Design review of a nanobody against an Actinomycetes DUF4440 protein

This site on a DUF4440 domain-containing protein from Actinomycetes posed a mixed chemical problem. The nanobody had to cover a hydrophobic patch of tryptophan and aliphatic side chains while accommodating the arginines and glutamates around it, which are costly to bury without partners.

Target sequence: MRENDEVGQVLELERQLQRAETRRDRSRLVALLADDFVEIGASGVVWTKQSILELLGGESTADGIIEVHDLSGRILDVGVVLVQWTSRRSGRRARRSSIWRRTSDGWELVHHQGTPVVDGPPDRTG

Starting nanobody: EVQLVESGGGLVRAGGSLRLSCAASLRFVSLSHLYMGWFRQDPGKEREFVAAINGIDGSTSYPDSVKGRFTISKDNARNAVYLQMNNLKPEDTAVYYCAVRALLDLDDGEYRYWGQGTQVTVSS

Predicted structure:
């Protein structure tokens, strides 16, 4: 029971991070990202909480939709959830993993990593 | 907050050259976090892609209309992006904009930061 509730909560938070309104909300991003947050992008570039906030806090029209496919989660330990999914945007796919950690007020994202699916030109879709 | 400031525009005779500069104000990111581009626009028309450079590997992209005449480059130490424009034609007259987008997997692939633009006028 509690495990299903926690995974469900974390999966919803992962979906929220893909939404433009969340990305425009700096205070929401500050709350959701752990201070030690790291992202390793599909390009190999490493992002920290500060570098994310510098770029994602800017004006955005939220053009295009990041599709979330095969979203699943599992508990790795008390208060630690692994999330996995596949993103699709403009013909490009990437496999994603995230690690969420429980806090006194909810959950925070500690790690995100994307691995591009290398299957041809970016505009090819399956 | 990322801010972009273009400079180097002006009036030039056909066949001439100009070099545009774009200075980026960055704190926690570097040009290696960015995909950077130049766009141009005449009043009342759609914005036209002119050049792009990948901040990680330096690969570049150009439309046929400027290929061979325009060169995009970057200077990581100065957080600057350049557009060298050679053999200019009256058709190149436009306001030129520098723009960046993040090389971030969660990014939607759209340029989110734009400069105010610099006017380039090519007289016949």
């Amino acid at each position: 029971m509690r495990e299903n509730d926690e995974v469900g909560q974390v999966l919803e938070l992962e979906r929220q991070l893909q939404r433009a309104e969340t990305r425009r909300d700096r205070s929401r991003l500050v709350a959701l990202l752990a201070d030690d947050f790291v992202e390793i992008g599909a390009s190999g570039v490493v992002w920290t909480k500060q570098s994310i906030l510098e770029l994602l806090g800017g004006e955005s029209t939220a053009d295009g939709i990041i599709e979330v496919h095969d979203l699943s989660g599992r508990i790795l330990d008390v208060g630690v959830v692994l999330v996995q999914w596949t993103s699709r945007r403009s013909g490009r796919r990437a496999r994603r993993s995230s690690i969420w950690r429980r806090t006194s007020d909810g959950w925070e994202l500690v790690h995100h990593q994307g691995t591009p699916v290398v299957d041809g030109p970016p505009d090819r879709t399956g | 907050e990322v801010q972009l400031v273009e400079s180097g525009g002006g009036l030039v005779r056909a066949g001439g050259s100009l070099r545009l500069s774009c200075a980026a104000s960055l704190r926690f990111v570097s040009l290696s976090h960015l995909y950077m581009g130049w766009f141009r626009q005449d009043p009342g028309k759609e914005r036209e892609f002119v050049a792009a450079i990948n901040g990680i590997d330096g690969s570049t992209s150009y439309p046929d209309s400027v290929k061979g005449r325009f060169t995009i480059s970057k200077d990581n130490a100065r957080n600057a992006v350049y557009l060298q424009m050679n053999n200019l034609k009256p058709e190149d007259t436009a306001v030129y904009y520098c723009a960046v987008r993040a090389l971030l997997d969660l990014d939607d692939g759209e340029y989110r930061y734009w400069g105010q633009g610099t006017q380039v006028t090519v007289s016949s």

Binding was never measured, and every structure and outcome here is a computed prediction. Numbering runs sequentially along each chain, without an antibody scheme. Each candidate changed the baseline, meaning the best nanobody up to that point.

1. L26R left the nanobody a far weaker predicted binder. Leu26, in CDR1, had only grazed target Glu54, yet with arginine there the complex could not be modelled reliably. So slight a contact did not explain the loss, though the leucine may have supported the loop's shape.

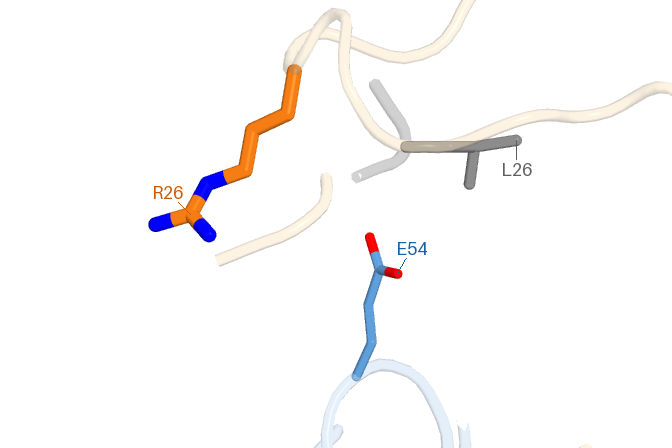
L26R laid onto the earlier pose near target Glu54, with the old side chain gray, the new one orange and target residues blue. Here and below, any dashes link polar atoms that lie close in one sampled model; the text goes by what most predictions agree on, which may be fewer bonds.

2. Next came R27K/E110Q, which made little difference to predicted binding. Binder position 27 kept its hydrogen bond to target Glu54, a backbone interaction that lysine could make just as well. In CDR3, Glu110 had brushed target Asp63, whereas Gln110 rested against target Ala62. Binder Leu106 gained contact with target Ile66, but the binder's backbone bonds to target Trp47 and Arg96 disappeared. Neither change was kept.

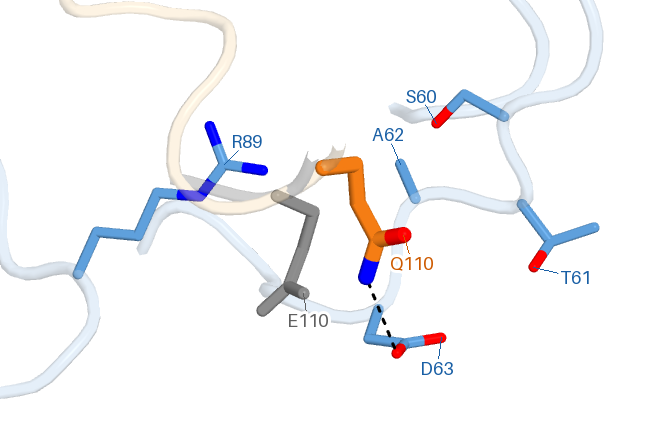
E110Q with target Ser60, Thr61, Ala62, Asp63 and Arg89.

3. F28Y appeared, in the model, to render the binder about as potent as the baseline. Either CDR1 ring lay against target Gln50 and Ser51, with its backbone bonded to target Glu54, so the added hydroxyl seemed to contribute little. Binder Ala102 picked up target Leu55, while binder Leu106 lost its backbone bond to target Arg23. The baseline stood.

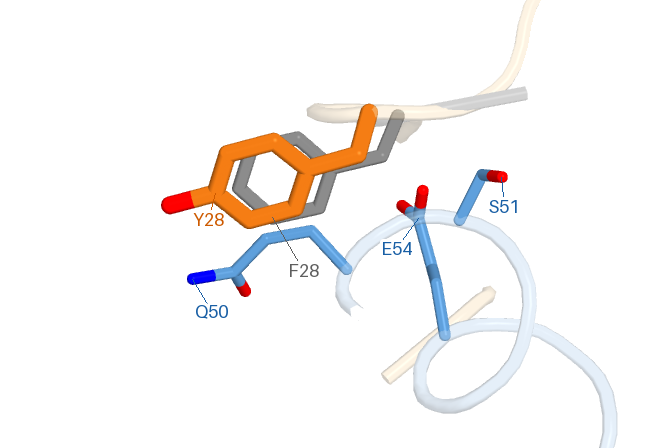
F28Y with target Gln50, Ser51 and Glu54.

4. I'd call L26N a heavy loser for predicted binding. A small polar amide replaced a leucine that had scarcely reached target Glu54, and no dependable binding arrangement emerged. Together with the arginine result, this suggested that CDR1 needed a hydrophobic residue here for its own structure.

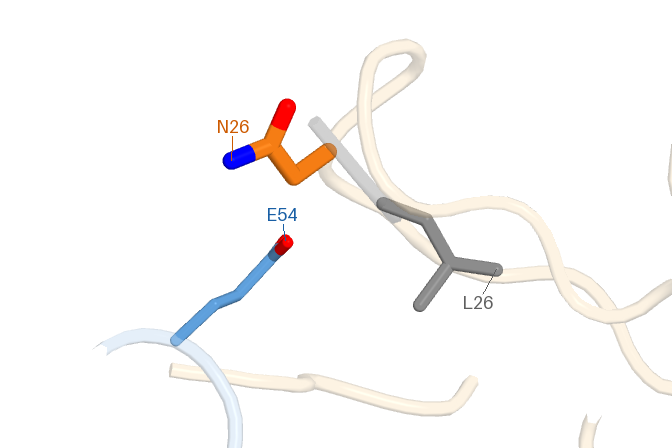
L26N laid onto the earlier pose near target Glu54.

5. The computed outcome of G109N was an improvement, and it became the baseline. Like the glycine, CDR3 Asn109 only skimmed target Arg92, but the nanobody shifted. Binder Phe28, Val29 and Ala102 gained packing against target Glu54, Trp47 and Leu55, respectively, while a hydrogen bond to target Val46 and packing by binder Leu34 and Leu104 on target Leu55 and Glu39 were lost. Replacing a flexible glycine may have favored a loop shape that seated the binder better.

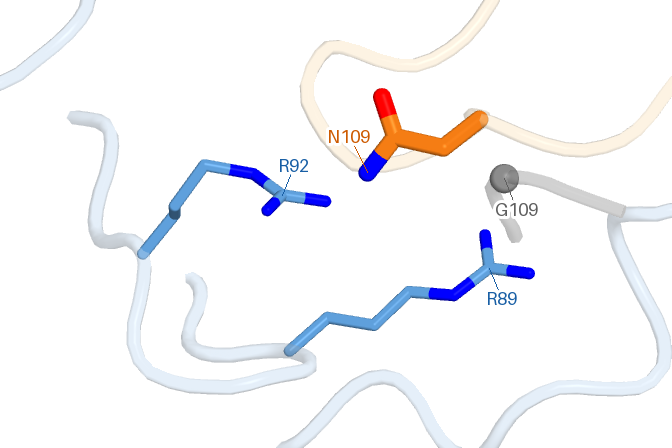
G109N with target Arg89 and Arg92.

6. With D108E, predicted binding held steady. Binder Asp108 had hardly met target Arg89. The longer glutamate formed a salt bridge with target Arg96, lay against target Ile66, and hydrogen-bonded to target Ser87 and, through its backbone, Arg89. Binder Asp107 lost its packing on that arginine. The cost of ordering and desolvating the glutamate may have cancelled the gains, and aspartate stayed.

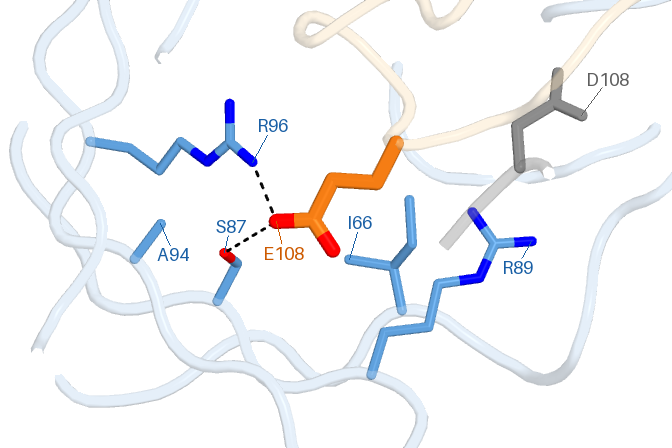
D108E, with the old binder laid onto the new pose, among target Ile66, Ser87, Arg89, Ala94 and Arg96.

7. A102G left the nanobody a weaker binder in the prediction. The methyl group of CDR3 Ala102 had sat against target Trp47 and Leu55, which glycine hardly reached. Binder Leu106 also lost target Ala42 and Ala94. Poorer hydrophobic cover or a looser loop probably outweighed the gains elsewhere, which included a salt bridge from binder Asp108 to target Arg89.

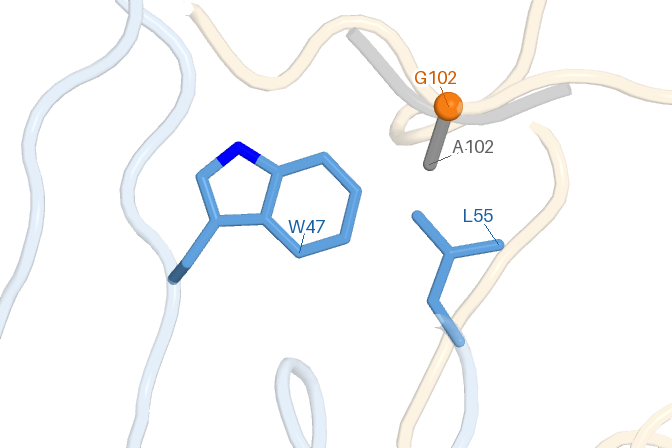
A102G with target Trp47 and Leu55.

8. Next came A102I/Y111R, which hurt predicted binding. Binder Ile102 met the same target residues as alanine, Trp47 and Leu55. Binder Tyr111 had grazed target Glu59, whereas Arg111 bonded to the backbone of target Gly58. Nearby, binder Asp105 gained contacts while Leu106 and Asp107 lost some. Either extra bulk or a positive charge near an arginine-rich surface could have been responsible.

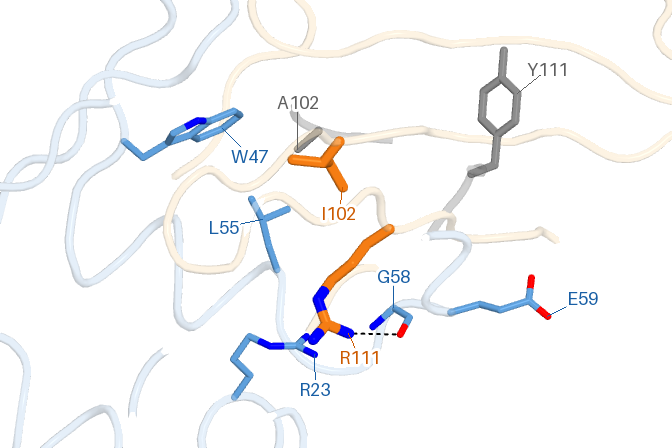
A102I/Y111R, with the old binder laid onto the new pose, among target Arg23, Trp47, Leu55, Gly58 and Glu59.

9. F28Y/Y113F appeared to render the modelled binder more potent, and both changes were carried forward. Binder Tyr28 kept the phenylalanine's contacts with target Gln50, Ser51 and Glu54. CDR3 Phe113 still lay against target Leu55 and Gly58 but gave up the tyrosine's hydrogen bond to the Leu55 backbone. A less polar ring may have suited that surface. However, the contacts did not explain the gain, and although F28Y had been neutral on an earlier baseline, Y113F was not tested alone.

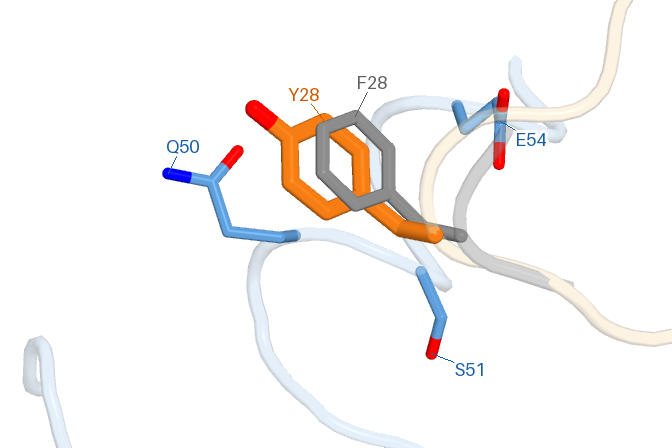
F28Y with target Gln50, Ser51 and Glu54.

10. I'd call H33F/D108E a loser for predicted binding. CDR1 Phe33 covered target Val45 and Trp47, as histidine had. Glutamate at binder position 108 traded a salt bridge with target Arg92 for one with Arg96 and added contacts with target Ile66 and Ser87. Since D108E alone had been neutral, suspicion fell on H33F, although the baseline had changed in between.

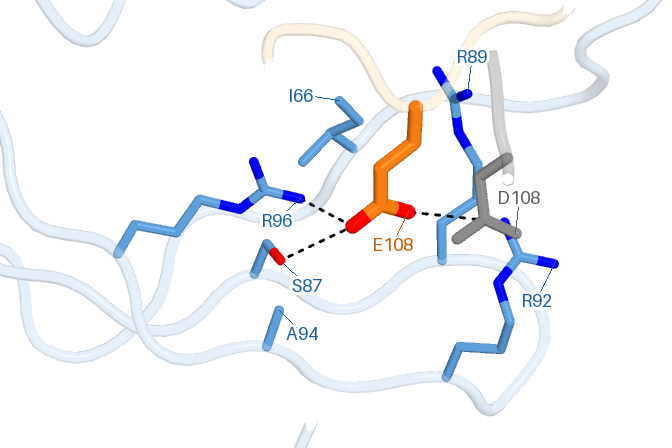
D108E with target Ile66, Ser87, Arg89, Arg92, Ala94 and Arg96.

11. The computed outcome of L34V/R112P was a large loss. Shortening binder Leu34 removed its marginal contact with target Trp47. Binder Pro112 kept the arginine's main-chain bond with target Glu59 and added packing on target Gly58. The nanobody shifted, however, and its Leu104, Asp108 and Trp114 lost their respective interactions with target Leu55, Arg92 and Glu59. Proline may have distorted CDR3, but the two changes were not separated.

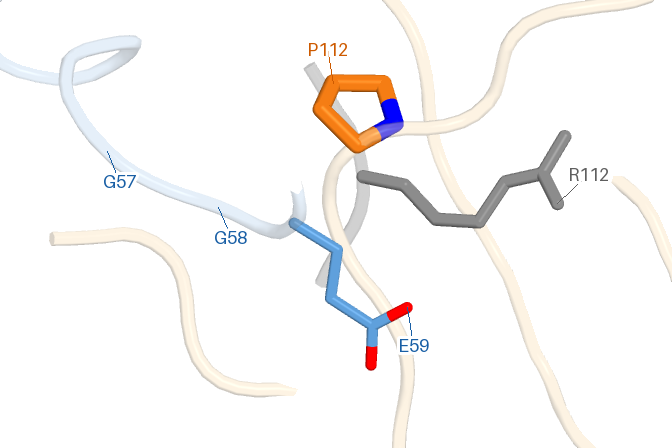
R112P with target Gly57, Gly58 and Glu59.

12. With N109V, predicted binding improved, giving a new baseline. The asparagine had only brushed target Ser60, Ala62 and Arg89, and valine was similarly peripheral to target Arg23, Ala62 and Arg89. Its neighbors made the gains: binder Leu106 reached target Gly114, the binder Asp107 backbone bonded to target Arg92, and binder Asp108 added a salt bridge with target Arg96. Binder Trp114 lost its bond to target Glu59. The beta-branched valine plausibly restrained CDR3 in a useful shape.

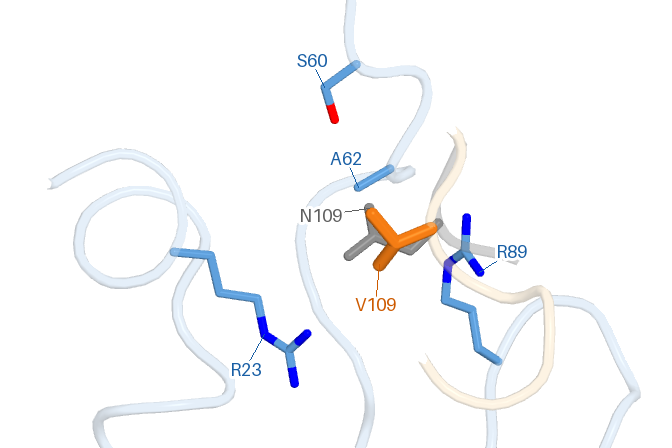
N109V with target Arg23, Ser60, Ala62 and Arg89.

13. D108E left the nanobody an about equally good predicted binder and was not kept. Glutamate retained the contacts with target Arg89 and the salt bridge with Arg92, but lost the bridge with Arg96. Two other CDR3 contacts disappeared, as did a close approach of like charges between binder Asp105 and target Glu39, which may have compensated.

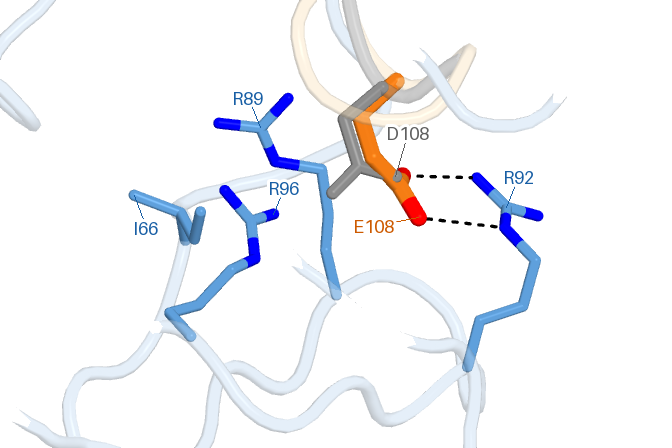
D108E with target Ile66, Arg89, Arg92 and Arg96.

14. Next came L104S, which hurt predicted binding. CDR3 Leu104 had nestled among target Trp47, Ile52 and Leu55, whereas serine made only glancing contact with target Glu39 and Trp47. Binder Tyr111 also lost target Leu56. Serine was probably too small and polar to cover this patch.

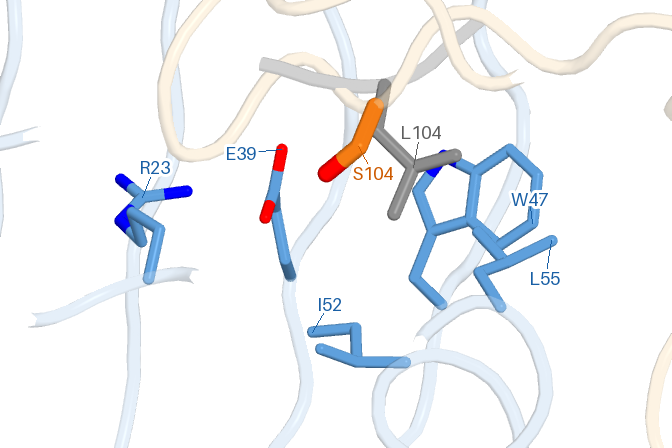
L104S with target Arg23, Glu39, Trp47, Ile52 and Leu55.

15. A102P appeared to render the modelled binder far less potent. Proline added target Trp47 to the alanine's contact with target Leu55, but the nanobody moved. Binder Leu104 left target Leu55, and binder Asp105 lost both its salt bridge with target Arg23 and its backbone bond to target Glu39. The ring's backbone constraint likely misplaced the residues that followed it.

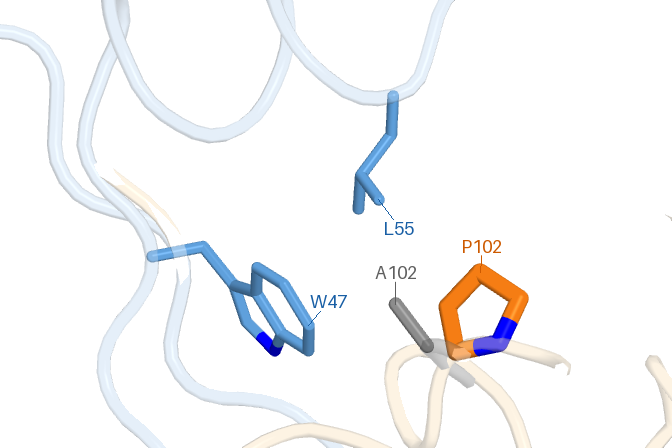
A102P with target Trp47 and Leu55.

16. I'd call Y111N a loser for predicted binding. In this baseline, binder Tyr111 spread across target Leu55, Leu56 and Ser60. Asparagine replaced that packing with a hydrogen bond to the Leu55 backbone. This apparently could not substitute for a broad ring against the leucines, even with binder Phe113 reaching target Leu56.

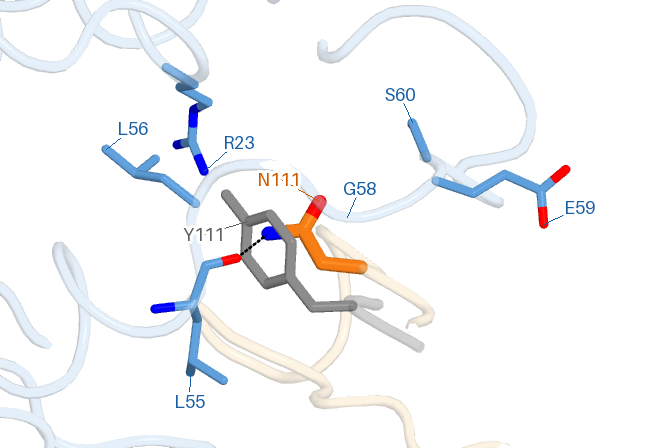
Y111N with target Arg23, Leu55, Leu56, Gly58, Glu59 and Ser60.

17. The computed outcome of L104V was essentially no change, and leucine stayed. Valine held on to target Trp47 but gave up Ile52 and Leu55. Set beside the serine result, this suggested that nonpolar contact with the tryptophan mattered more than the leucine's full reach.

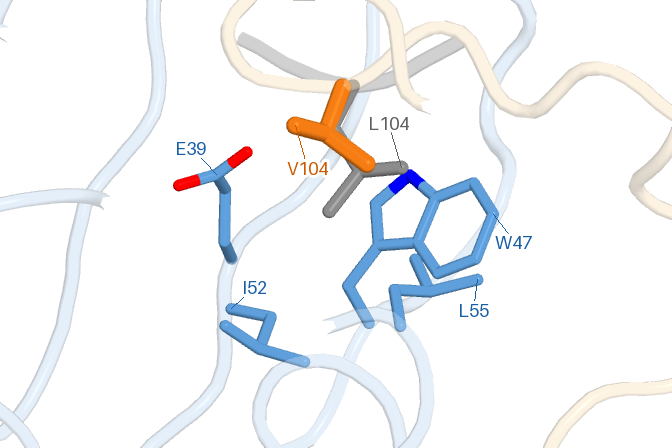
L104V with target Glu39, Trp47, Ile52 and Leu55.

18. With L26N, predicted binding deteriorated sharply. Binder Leu26 still only grazed target Glu54, and the asparagine variant again could not be placed with confidence. The changes accumulated elsewhere had apparently not relieved the dependence on this leucine.

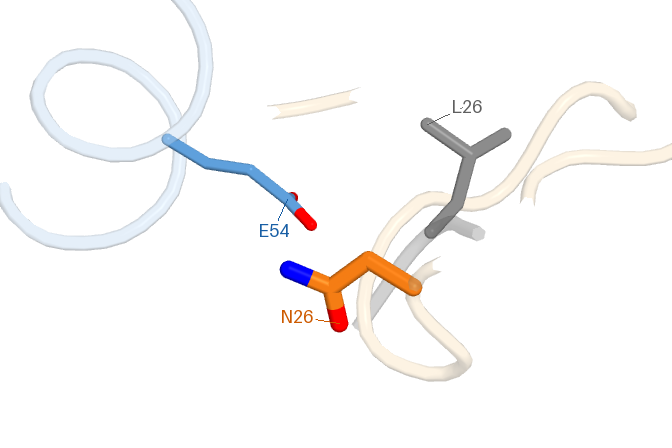
L26N laid onto the earlier pose near target Glu54.

The best design was candidate 12, which carried F28Y/G109V/Y113F relative to the start. It was predicted to bind far better than the starting nanobody, with moderate confidence in the modelled interface.

Final nanobody: EVQLVESGGGLVRAGGSLRLSCAASLRYVSLSHLYMGWFRQDPGKEREFVAAINGIDGSTSYPDSVKGRFTISKDNARNAVYLQMNNLKPEDTAVYYCAVRALLDLDDVEYRFWGQGTQVTVSS

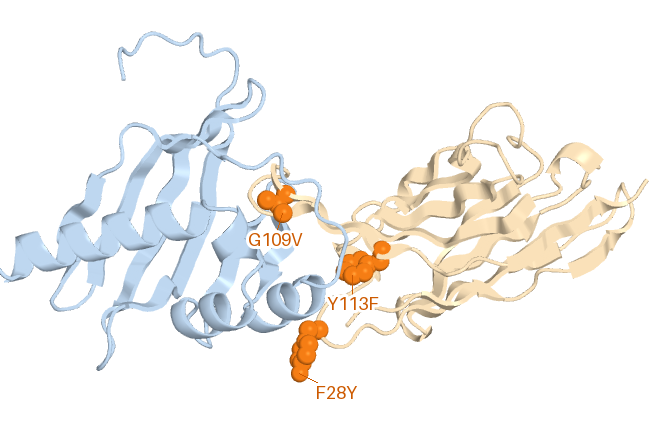
The final complex, with the target pale blue, the binder pale orange and side chains that differ from the start as orange spheres.

The predictions favored hydrophobic cover over target Trp47, Leu55 and their neighbors. On the binder, that meant a small alanine at 102, leucine or valine at 104, and aromatic rings at 111 and 113, supported by Val29 and His33. The backbone of binder residues 27 to 29 held target Glu54, with either phenylalanine or tyrosine tolerated at 28.

For the charged part of the site, the favored design used acidic CDR3 residues. Binder Asp105 paired with target Arg23 and Arg96, and binder Asp108 with target Arg92 and Arg96, while glutamate at 108 offered no advantage. At binder position 109, valine was preferred to asparagine and asparagine to glycine, probably through loop shape.

The predictions argued against polar replacements for binder Leu26, glycine or proline at 102, and small polar residues at 104 or 111. A102I/Y111R, H33F/D108E and L34V/R112P were disfavored as pairs. Added contacts alone were a poor guide, since positions that scarcely met the target produced both predicted gains and some of the largest losses.